A phenylalanine at the end of a helix offers a broad aromatic surface on the target, an MmcQ/YjbR family DNA-binding protein from Bacteroidota. Around it lie aliphatic side chains, serines and charged residues. The binder facing this site is a 92-residue miniprotein.

Target sequence: MISVEMARQATLSLPQAEEYRHFHLPAFRVNKKIFATIHEDKNFMMVKLSLIDQSVFCSFNKGIIFPVPGGWGRHGSTFIDLKKVKKNLFKDALTTAWKNVAGPKLVAKYFSDRHSM

Starting binder: MPDEEFSAEEWARRFREAFKKSGDKDRSIKRQIIDLMLRIMNLPVARDPRIRRILNRVMRVVLYNIEDGNFENALELLKKRERWLEEQARSQ

The predicted pose of the binder on its target:
């Protein structure tokens, strides 16, 4: 449903999102705080969510959005299956992860800019 | 907008609009979904802005399930969040 390249572009469209390499994986950060990685071999995106947001998004369908196995998942790291996820759910989860590292000032500017065109 | 917050009545309208795609089938579960959503959004604990933001995200995820025709999962999500709210109310 969402290609790796579409996921990459959607992530880079978020304000101040910067791509870098985390080992061999594309990774994305704002102000040096990572919020997402792309796992091309599985067609997954990993996003970092608060525990309550992780619980909410994972409740949609555990086959589509689910915690990373092990300690990473217990701390909010969450896989999204790009082959199965629909665009609106994907953008919601991605934007939520970005908001956690962007801070309220940048978030407020982002929504203001979308309305000022 | 992903972060837009709606009143309980606005959520009910959106849920009913999404239900139109399935016609008149499953009227009982559709009613249970609406009734439970309204009950949750009108609990006193839902007035806390932090709780309300979480609940608006919950209702958006419920709507995605309704749009996919996953009515049993939509109802299960609401029941789970009602229990979560009971836990929040006890801690106040």
């Amino acid at each position: 449903m969402i290609s790796v390249e579409m996921a990459r572009q959607a992530t880079l469209s978020l304000p101040q999102a910067e791509e870098y390499r985390h080992f061999h994986l594309p990774a994305f950060r704002v102000n040096k705080k990572i919020f997402a990685t792309i796992h091309e071999d599985k067609n997954f995106m990993m996003v970092k969510l608060s525990l309550i947001d992780q619980s909410v998004f994972c409740s949609f369908n555990k086959g589509i959005i689910f915690p990373v196995p092990g300690g990473w998942g217990r701390h909010g790291s969450t896989f999204i299956d790009l082959k199965k996820v629909k665009k609106n759910l994907f953008k919601d989860a991605l934007t939520t992860a970005w908001k956690n590292v962007a801070g309220p000032k940048l978030v407020a500017k982002y929504f203001s800019d979308r309305h000022s065109m | 907008m992903p972060d837009e917050e709606f009143s309980a009545e606005e959520w009910a309208r959106r849920f009913r609009e999404a239900f139109k795609k399935s016609g008149d089938k499953d009227r009982s579960i559709k009613r249970q979904i609406i009734d439970l959503m309204l009950r949750i959004m009108n609990l006193p604990v839902a007035r806390d802005p932090r709780i309300r933001r979480i609940l608006n995200r919950v209702m958006r995820v419920v709507l995605y399930n309704i749009e996919d025709g996953n009515f049993e999962n939509a109802l299960e999500l609401l029941k789970k969040r009602e229990r979560w709210l009971e836990e929040q109310a006890r801690s106040q």

All structures and binding outcomes here are computed predictions, not measurements.

The binder's helix 3 makes most of the starting interface. Its Ile54, Val58, Val61 and Tyr64 follow a hydrophobic strip from target Ile52 through Val56 to Phe60, while its Arg57 and Asp68 pair with target Asp53 and Lys86. Helix 4 and the N-terminal loop add contacts alongside.

## Step 1: Asp68

Changing aspartate 68 to serine gives a variant predicted to bind far less strongly than the starting design. On helix 3, Asp68 forms a salt bridge with target Lys86. Serine is shorter and uncharged, and with it the binder cannot be placed reliably on the target. The charge pair probably helps anchor the helix, and Asp68 stays.

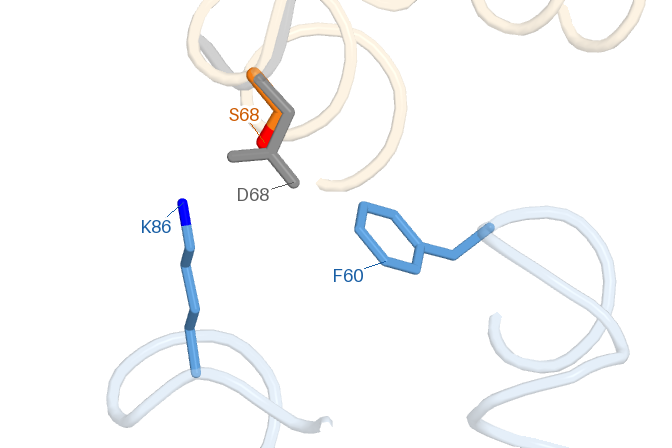
Aspartate 68 to serine, overlaid on the earlier pose, with the old side chain gray, the new one orange, and target Phe60 and Lys86 blue. Each close-up shows one of several predicted models, with close polar atoms joined by dashes; only those that persist from model to model count as bonds in the text.

## Step 2: Val58, Tyr64 and Asn65

With valine 58 to tryptophan, tyrosine 64 to serine and asparagine 65 to leucine, predicted binding is severely impaired. Originally, Val58 touches target Val56 and Asn65 touches target Phe60, while Tyr64 rests against target Phe60, Asn88 and Leu89 and hydrogen-bonds to Asp92. No dependable complex emerges for the variant. Losing the tyrosine ring or crowding in a tryptophan could each be responsible.

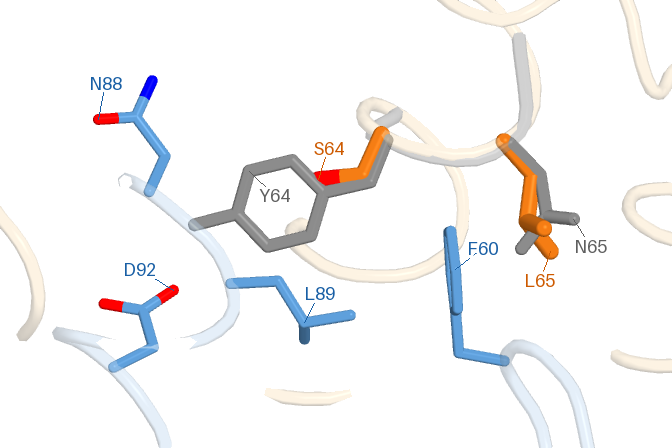
Tyrosine 64 to serine and asparagine 65 to leucine, overlaid on the earlier pose beside target Phe60, Asn88, Leu89 and Asp92.

## Step 3: Tyr64, Asp68 and Arg81

For tyrosine 64 to valine, aspartate 68 to histidine and arginine 81 to tyrosine, we'd expect much weaker binding than the starting design's. The changes remove the ring against target Phe60, the charge opposite Lys86, and a helix 4 arginine that meets target Ser55 and Val56. The variant's placement is too uncertain to show what the replacements do, and it is dropped.

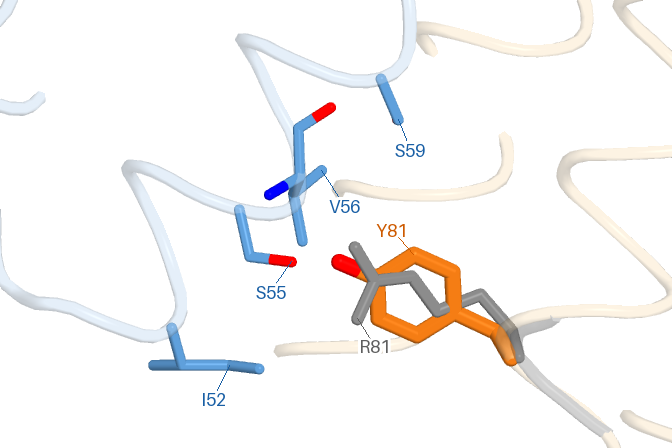
Arginine 81 to tyrosine, overlaid on the earlier pose near target Ile52, Ser55, Val56 and Ser59.

## Step 4: Asn65

Compared with the starting design, the binder carrying asparagine 65 to serine shows a large gain in predicted affinity. Asn65 lies against target Phe60, whereas serine only grazes it. Elsewhere, binder Arg60 settles against target Asp92, while binder Arg57 and Arg81 ease away from target Phe57 and Val56. A smaller residue beside the ring may let helix 3 seat better. Ser65 is carried forward.

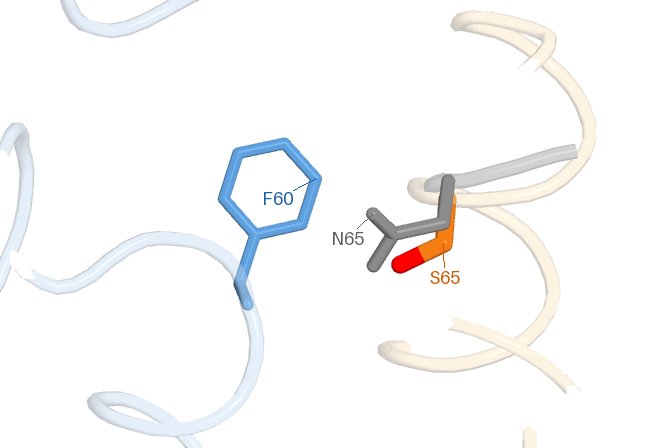
Asparagine 65 to serine, beside target Phe60.

## Step 5: Arg60

Arginine 60 to lysine is modelled against the best design so far, and its binding is judged worse. Both residues form a salt bridge from helix 3 to target Asp92, but only arginine also lies closely against it. Its broad guanidinium group seems to offer a fit that charge alone does not, so arginine stays.

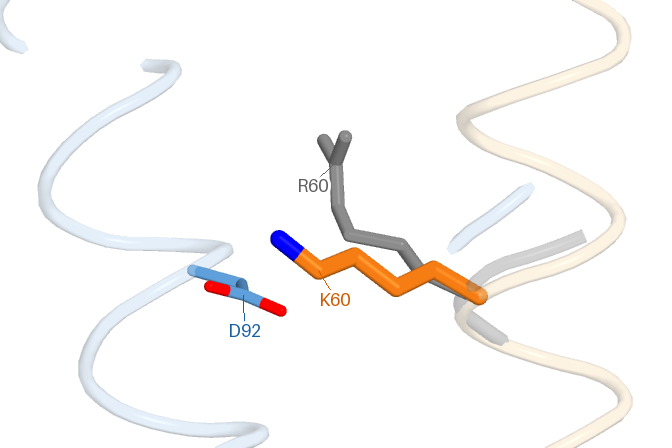
Arginine 60 to lysine, opposite target Asp92.

## Step 6: Trp84

With tryptophan 84 to valine, the variant is predicted to bind about as strongly as the best design so far. Trp84 reaches from helix 4 to target Ile52. Valine makes no lasting contact, and binder Arg81 also loses its hydrogen bond to target Ser55. These contacts appear dispensable, but the change is not kept.

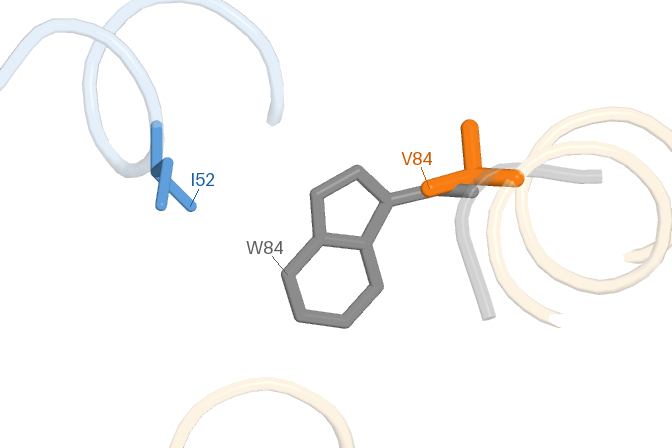
Tryptophan 84 to valine, near target Ile52.

## Step 7: Leu77

Under leucine 77 to isoleucine, computed binding is improved. Both helix 4 side chains rest on target Ser59, so the contacts do not explain the gain. Branching closer to the backbone may suit the available space better. Ile77 joins Ser65 in the best design so far.

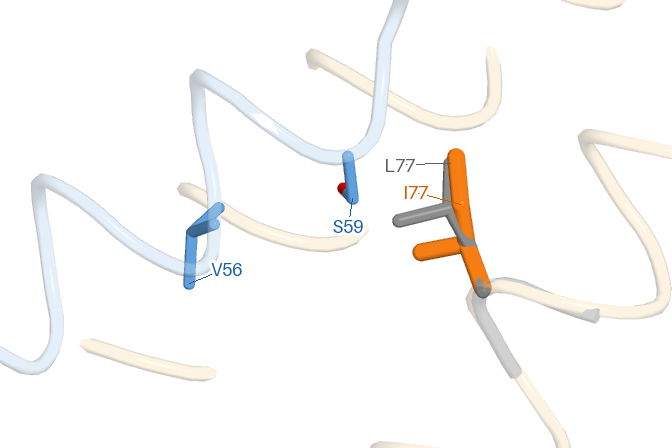
Leucine 77 to isoleucine, with target Val56 and Ser59.

## Step 8: Met1, Asp3 and Asn73

For methionine 1 to leucine, aspartate 3 to glutamate and asparagine 73 to tyrosine, we'd expect binding far weaker than that of the best design so far. Glu3 preserves the loop's contacts with target Lys99 and Phe111. However, Met1 lies against target Arg114 and His115, and leucine merely brushes the latter. Tyr73 gives up asparagine's hydrogen bonds to the target backbone at Ser59 and Phe60, hardly meeting Phe60 and Asn61. Binder Arg60 and Trp84 also lose packing. The missing backbone bonds are a plausible cause, though they are not tested alone.

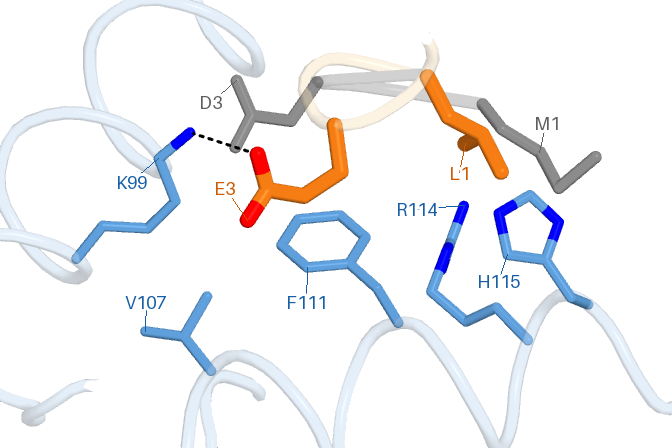
Aspartate 3 to glutamate and methionine 1 to leucine, near target Lys99, Phe111, Arg114 and His115.

## Step 9: Asp3, Val58 and Arg81

Relative to the best design so far, aspartate 3 to asparagine, valine 58 to isoleucine and arginine 81 to phenylalanine bring essentially no change in predicted affinity. Asn3 still touches target Lys99 and Phe111 but loses the salt bridge, and Ile58 still meets target Val56. Phe81 trades a hydrogen bond to target Ser55 for contact across Ile52, Ser55 and Val56. Binder Pro2 and Arg57 gain contacts too, so added packing may offset the polar losses. None of the changes is kept.

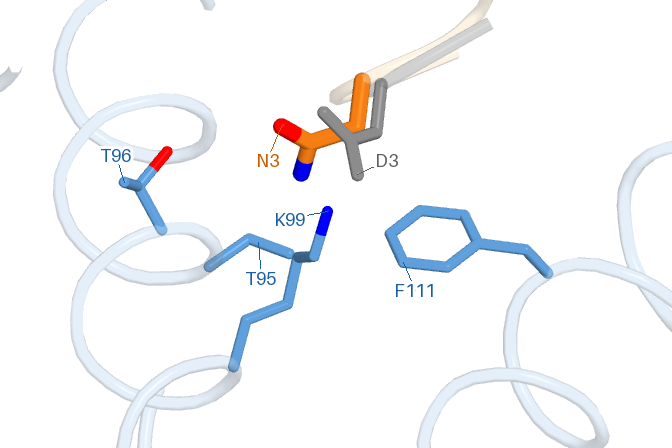
Aspartate 3 to asparagine, with target Thr95, Thr96, Lys99 and Phe111.

## Step 10: Phe6

Phenylalanine 6 to leucine is judged equivalent to the best design so far in modelled binding. Neither loop residue steadily touches the target, and looser contact between binder Asp3 and target Lys99 has no evident cost. Phe6 stays.

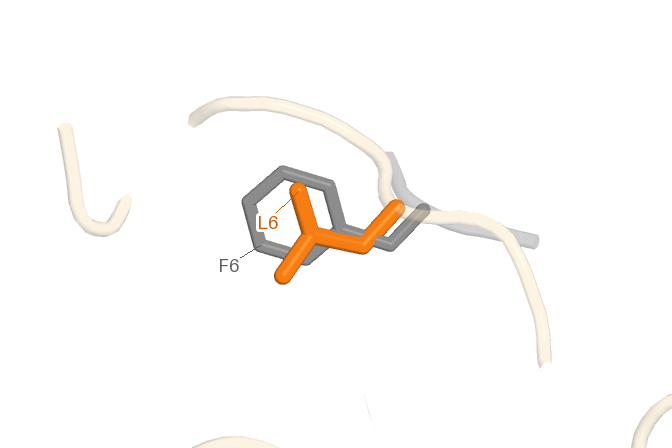
Phenylalanine 6 to leucine, with no target residue close enough to draw.

## Step 11: Arg60, Asp68 and Ile77

Combining arginine 60 to histidine, aspartate 68 to tyrosine and isoleucine 77 to histidine gives a variant predicted to bind far less strongly than the best design so far. Largely neutral rings replace the charged partners of target Asp92 and Lys86 and the aliphatic contact with Ser59. No convincing bound arrangement is found. Earlier single changes show all three positions to be sensitive, so the blame may be shared.

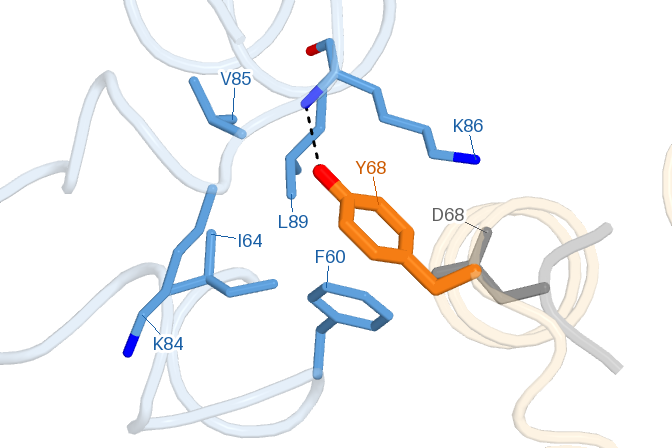
Aspartate 68 to tyrosine, near target Phe60, Lys84, Lys86 and Leu89.

## Step 12: Ile54

With isoleucine 54 to valine, predicted binding is preserved. Although a carbon smaller, valine still reaches target Ile52 from helix 3, which apparently suffices even as binder Met1 loses contact with target Arg114. Ile54 is retained.

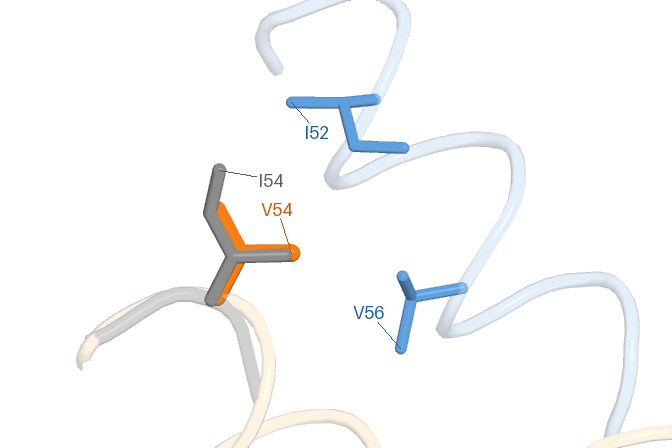
Isoleucine 54 to valine, beside target Ile52 and Val56.

## Step 13: Pro2, Tyr64 and Arg81

For proline 2 to valine, tyrosine 64 to histidine and arginine 81 to methionine, we'd expect binding to fall far below the best design so far. Pro2 has no steady target contact to lose, and step 9 suggests that the hydrogen bond from Arg81 is expendable. Suspicion therefore falls on position 64, where histidine may be too short and polar to span target Phe60, Leu89 and Asp92. The variant yields no trustworthy complex to confirm this.

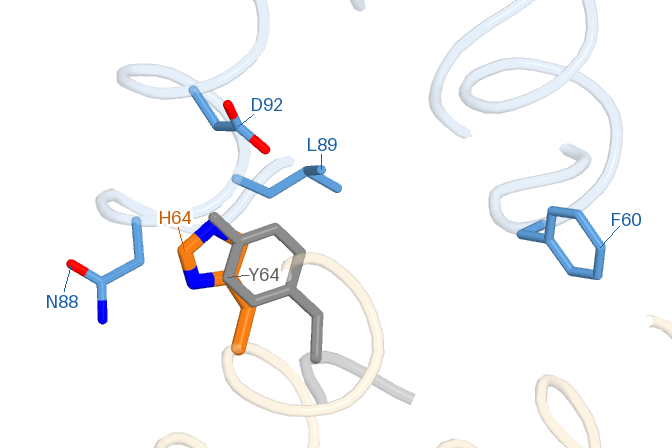
Tyrosine 64 to histidine, among target Phe60, Asn88, Leu89 and Asp92.

## Step 14: Arg81

Against the best design so far, the binder carrying arginine 81 to histidine shows about the same computed affinity. Histidine likewise hydrogen-bonds to target Ser55 and leans on Val56, while binder Arg57 gains contact with target Thr96. A full positive charge seems unnecessary here. The change is not adopted at this step.

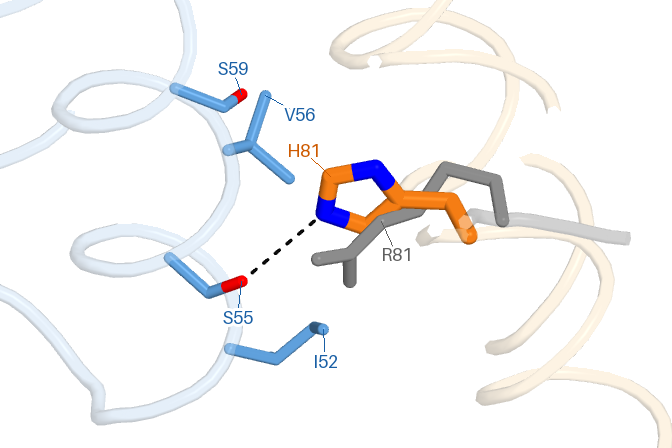
Arginine 81 to histidine, with target Ile52, Ser55, Val56 and Ser59.

## Step 15: Met37

Methionine 37 to alanine is modelled against the best design so far, and its binding is judged equivalent. This helix 2 position makes no persistent target contact with either residue, which probably explains its tolerance. Met37 stays.

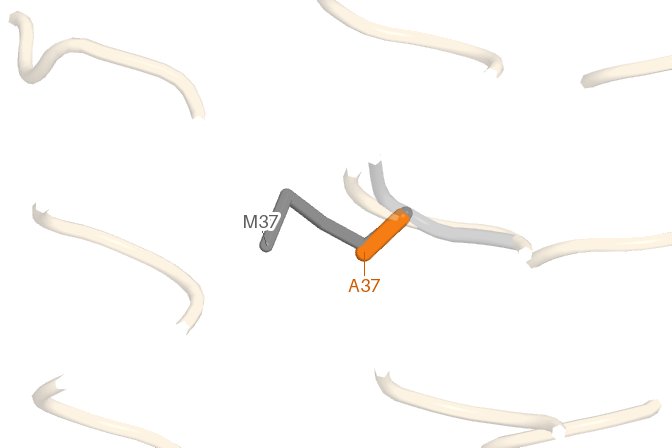
Methionine 37 to alanine, with no target residue near enough to show.

## Step 16: Ala12, Ile40 and Arg81

With alanine 12 to leucine, isoleucine 40 to methionine and arginine 81 to histidine, the variant is predicted to bind more strongly than the best design so far. His81 keeps the contacts with target Ser55 and Val56. Positions 12 and 40, in helices 1 and 2, remain off the interface, yet the N-terminal loop's contacts shift. Binder Pro2 meets target Lys91 and Thr95, and binder Asp3 gains a backbone hydrogen bond with target Asp92 while leaving Phe111. Since His81 alone is neutral, one or both distant changes probably contribute, perhaps by adjusting the binder's internal packing. All three are kept.

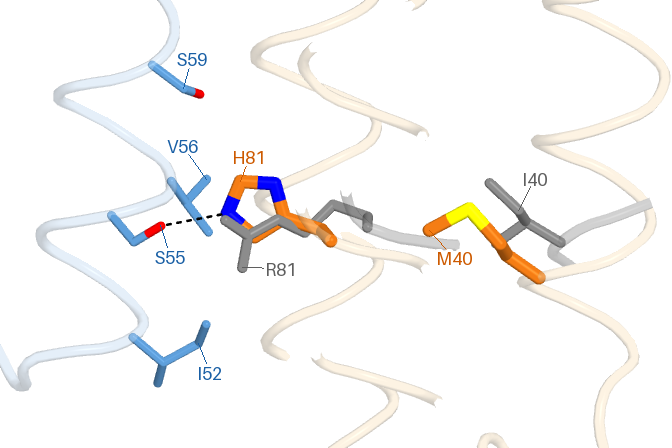
Arginine 81 to histidine and isoleucine 40 to methionine, with target Ile52, Ser55, Val56 and Ser59.

## Step 17: Ile54

When isoleucine 54 to valine is tried on this updated design, predicted binding is again preserved. Either side chain touches target Ile52, suggesting that the extra carbon matters little. Ile54 stays.

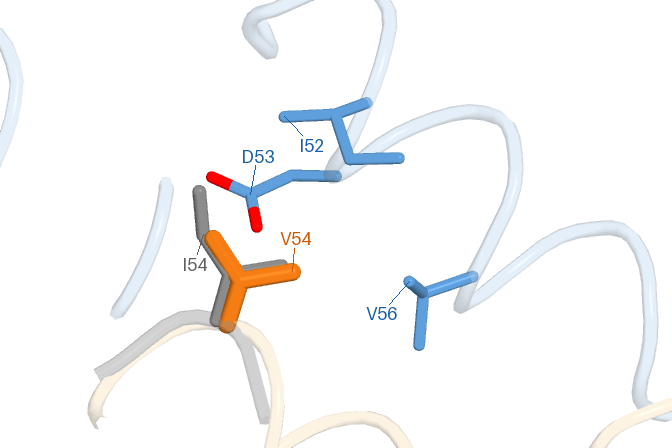
Isoleucine 54 to valine, near target Ile52, Asp53 and Val56.

## What the target wants

The best design overall comes from step 16 and is predicted to bind far better than the start, with a confidently modelled interface. It carries Leu12, Met40, Ser65, Ile77 and His81.

Final binder: MPDEEFSAEEWLRRFREAFKKSGDKDRSIKRQIIDLMLRMMNLPVARDPRIRRILNRVMRVVLYSIEDGNFENALEILKKHERWLEEQARSQ

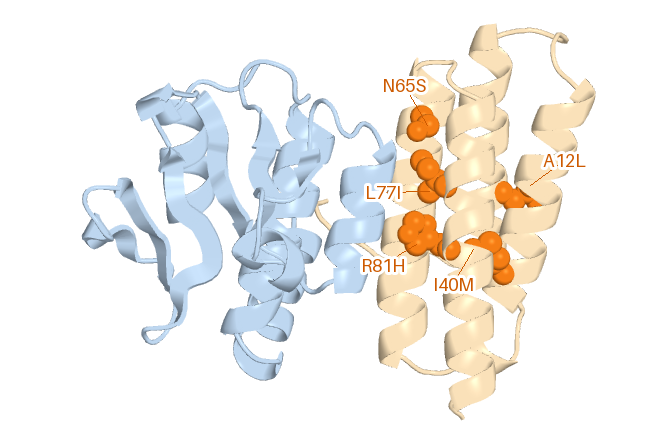
The final complex, with the target pale blue, the binder pale orange and side chains that differ from the start as orange spheres.

The predictions favor a helix that lays aliphatic residues at binder positions 54, 58 and 61 along target Ile52, Val56, Phe57 and Phe60. Near Phe60, they favor a small serine at binder position 65, with aspartate at 68 for target Lys86 and arginine at 60 for target Asp92. Binder Tyr64 and Asn73 also appear important, the first for its ring and hydroxyl and the second for bonding to the target backbone, although neither is changed alone.

On helix 4, isoleucine is preferred to leucine at 77, while 81 accepts arginine or histidine. Binder positions 6, 37, 54 and 84 tolerate the smaller residues tried, and changes away from the interface may help indirectly. The predictions argue against removing the charge at 68, substituting lysine at 60 and, more tentatively, shrinking Tyr64 or putting a bulky ring at 73.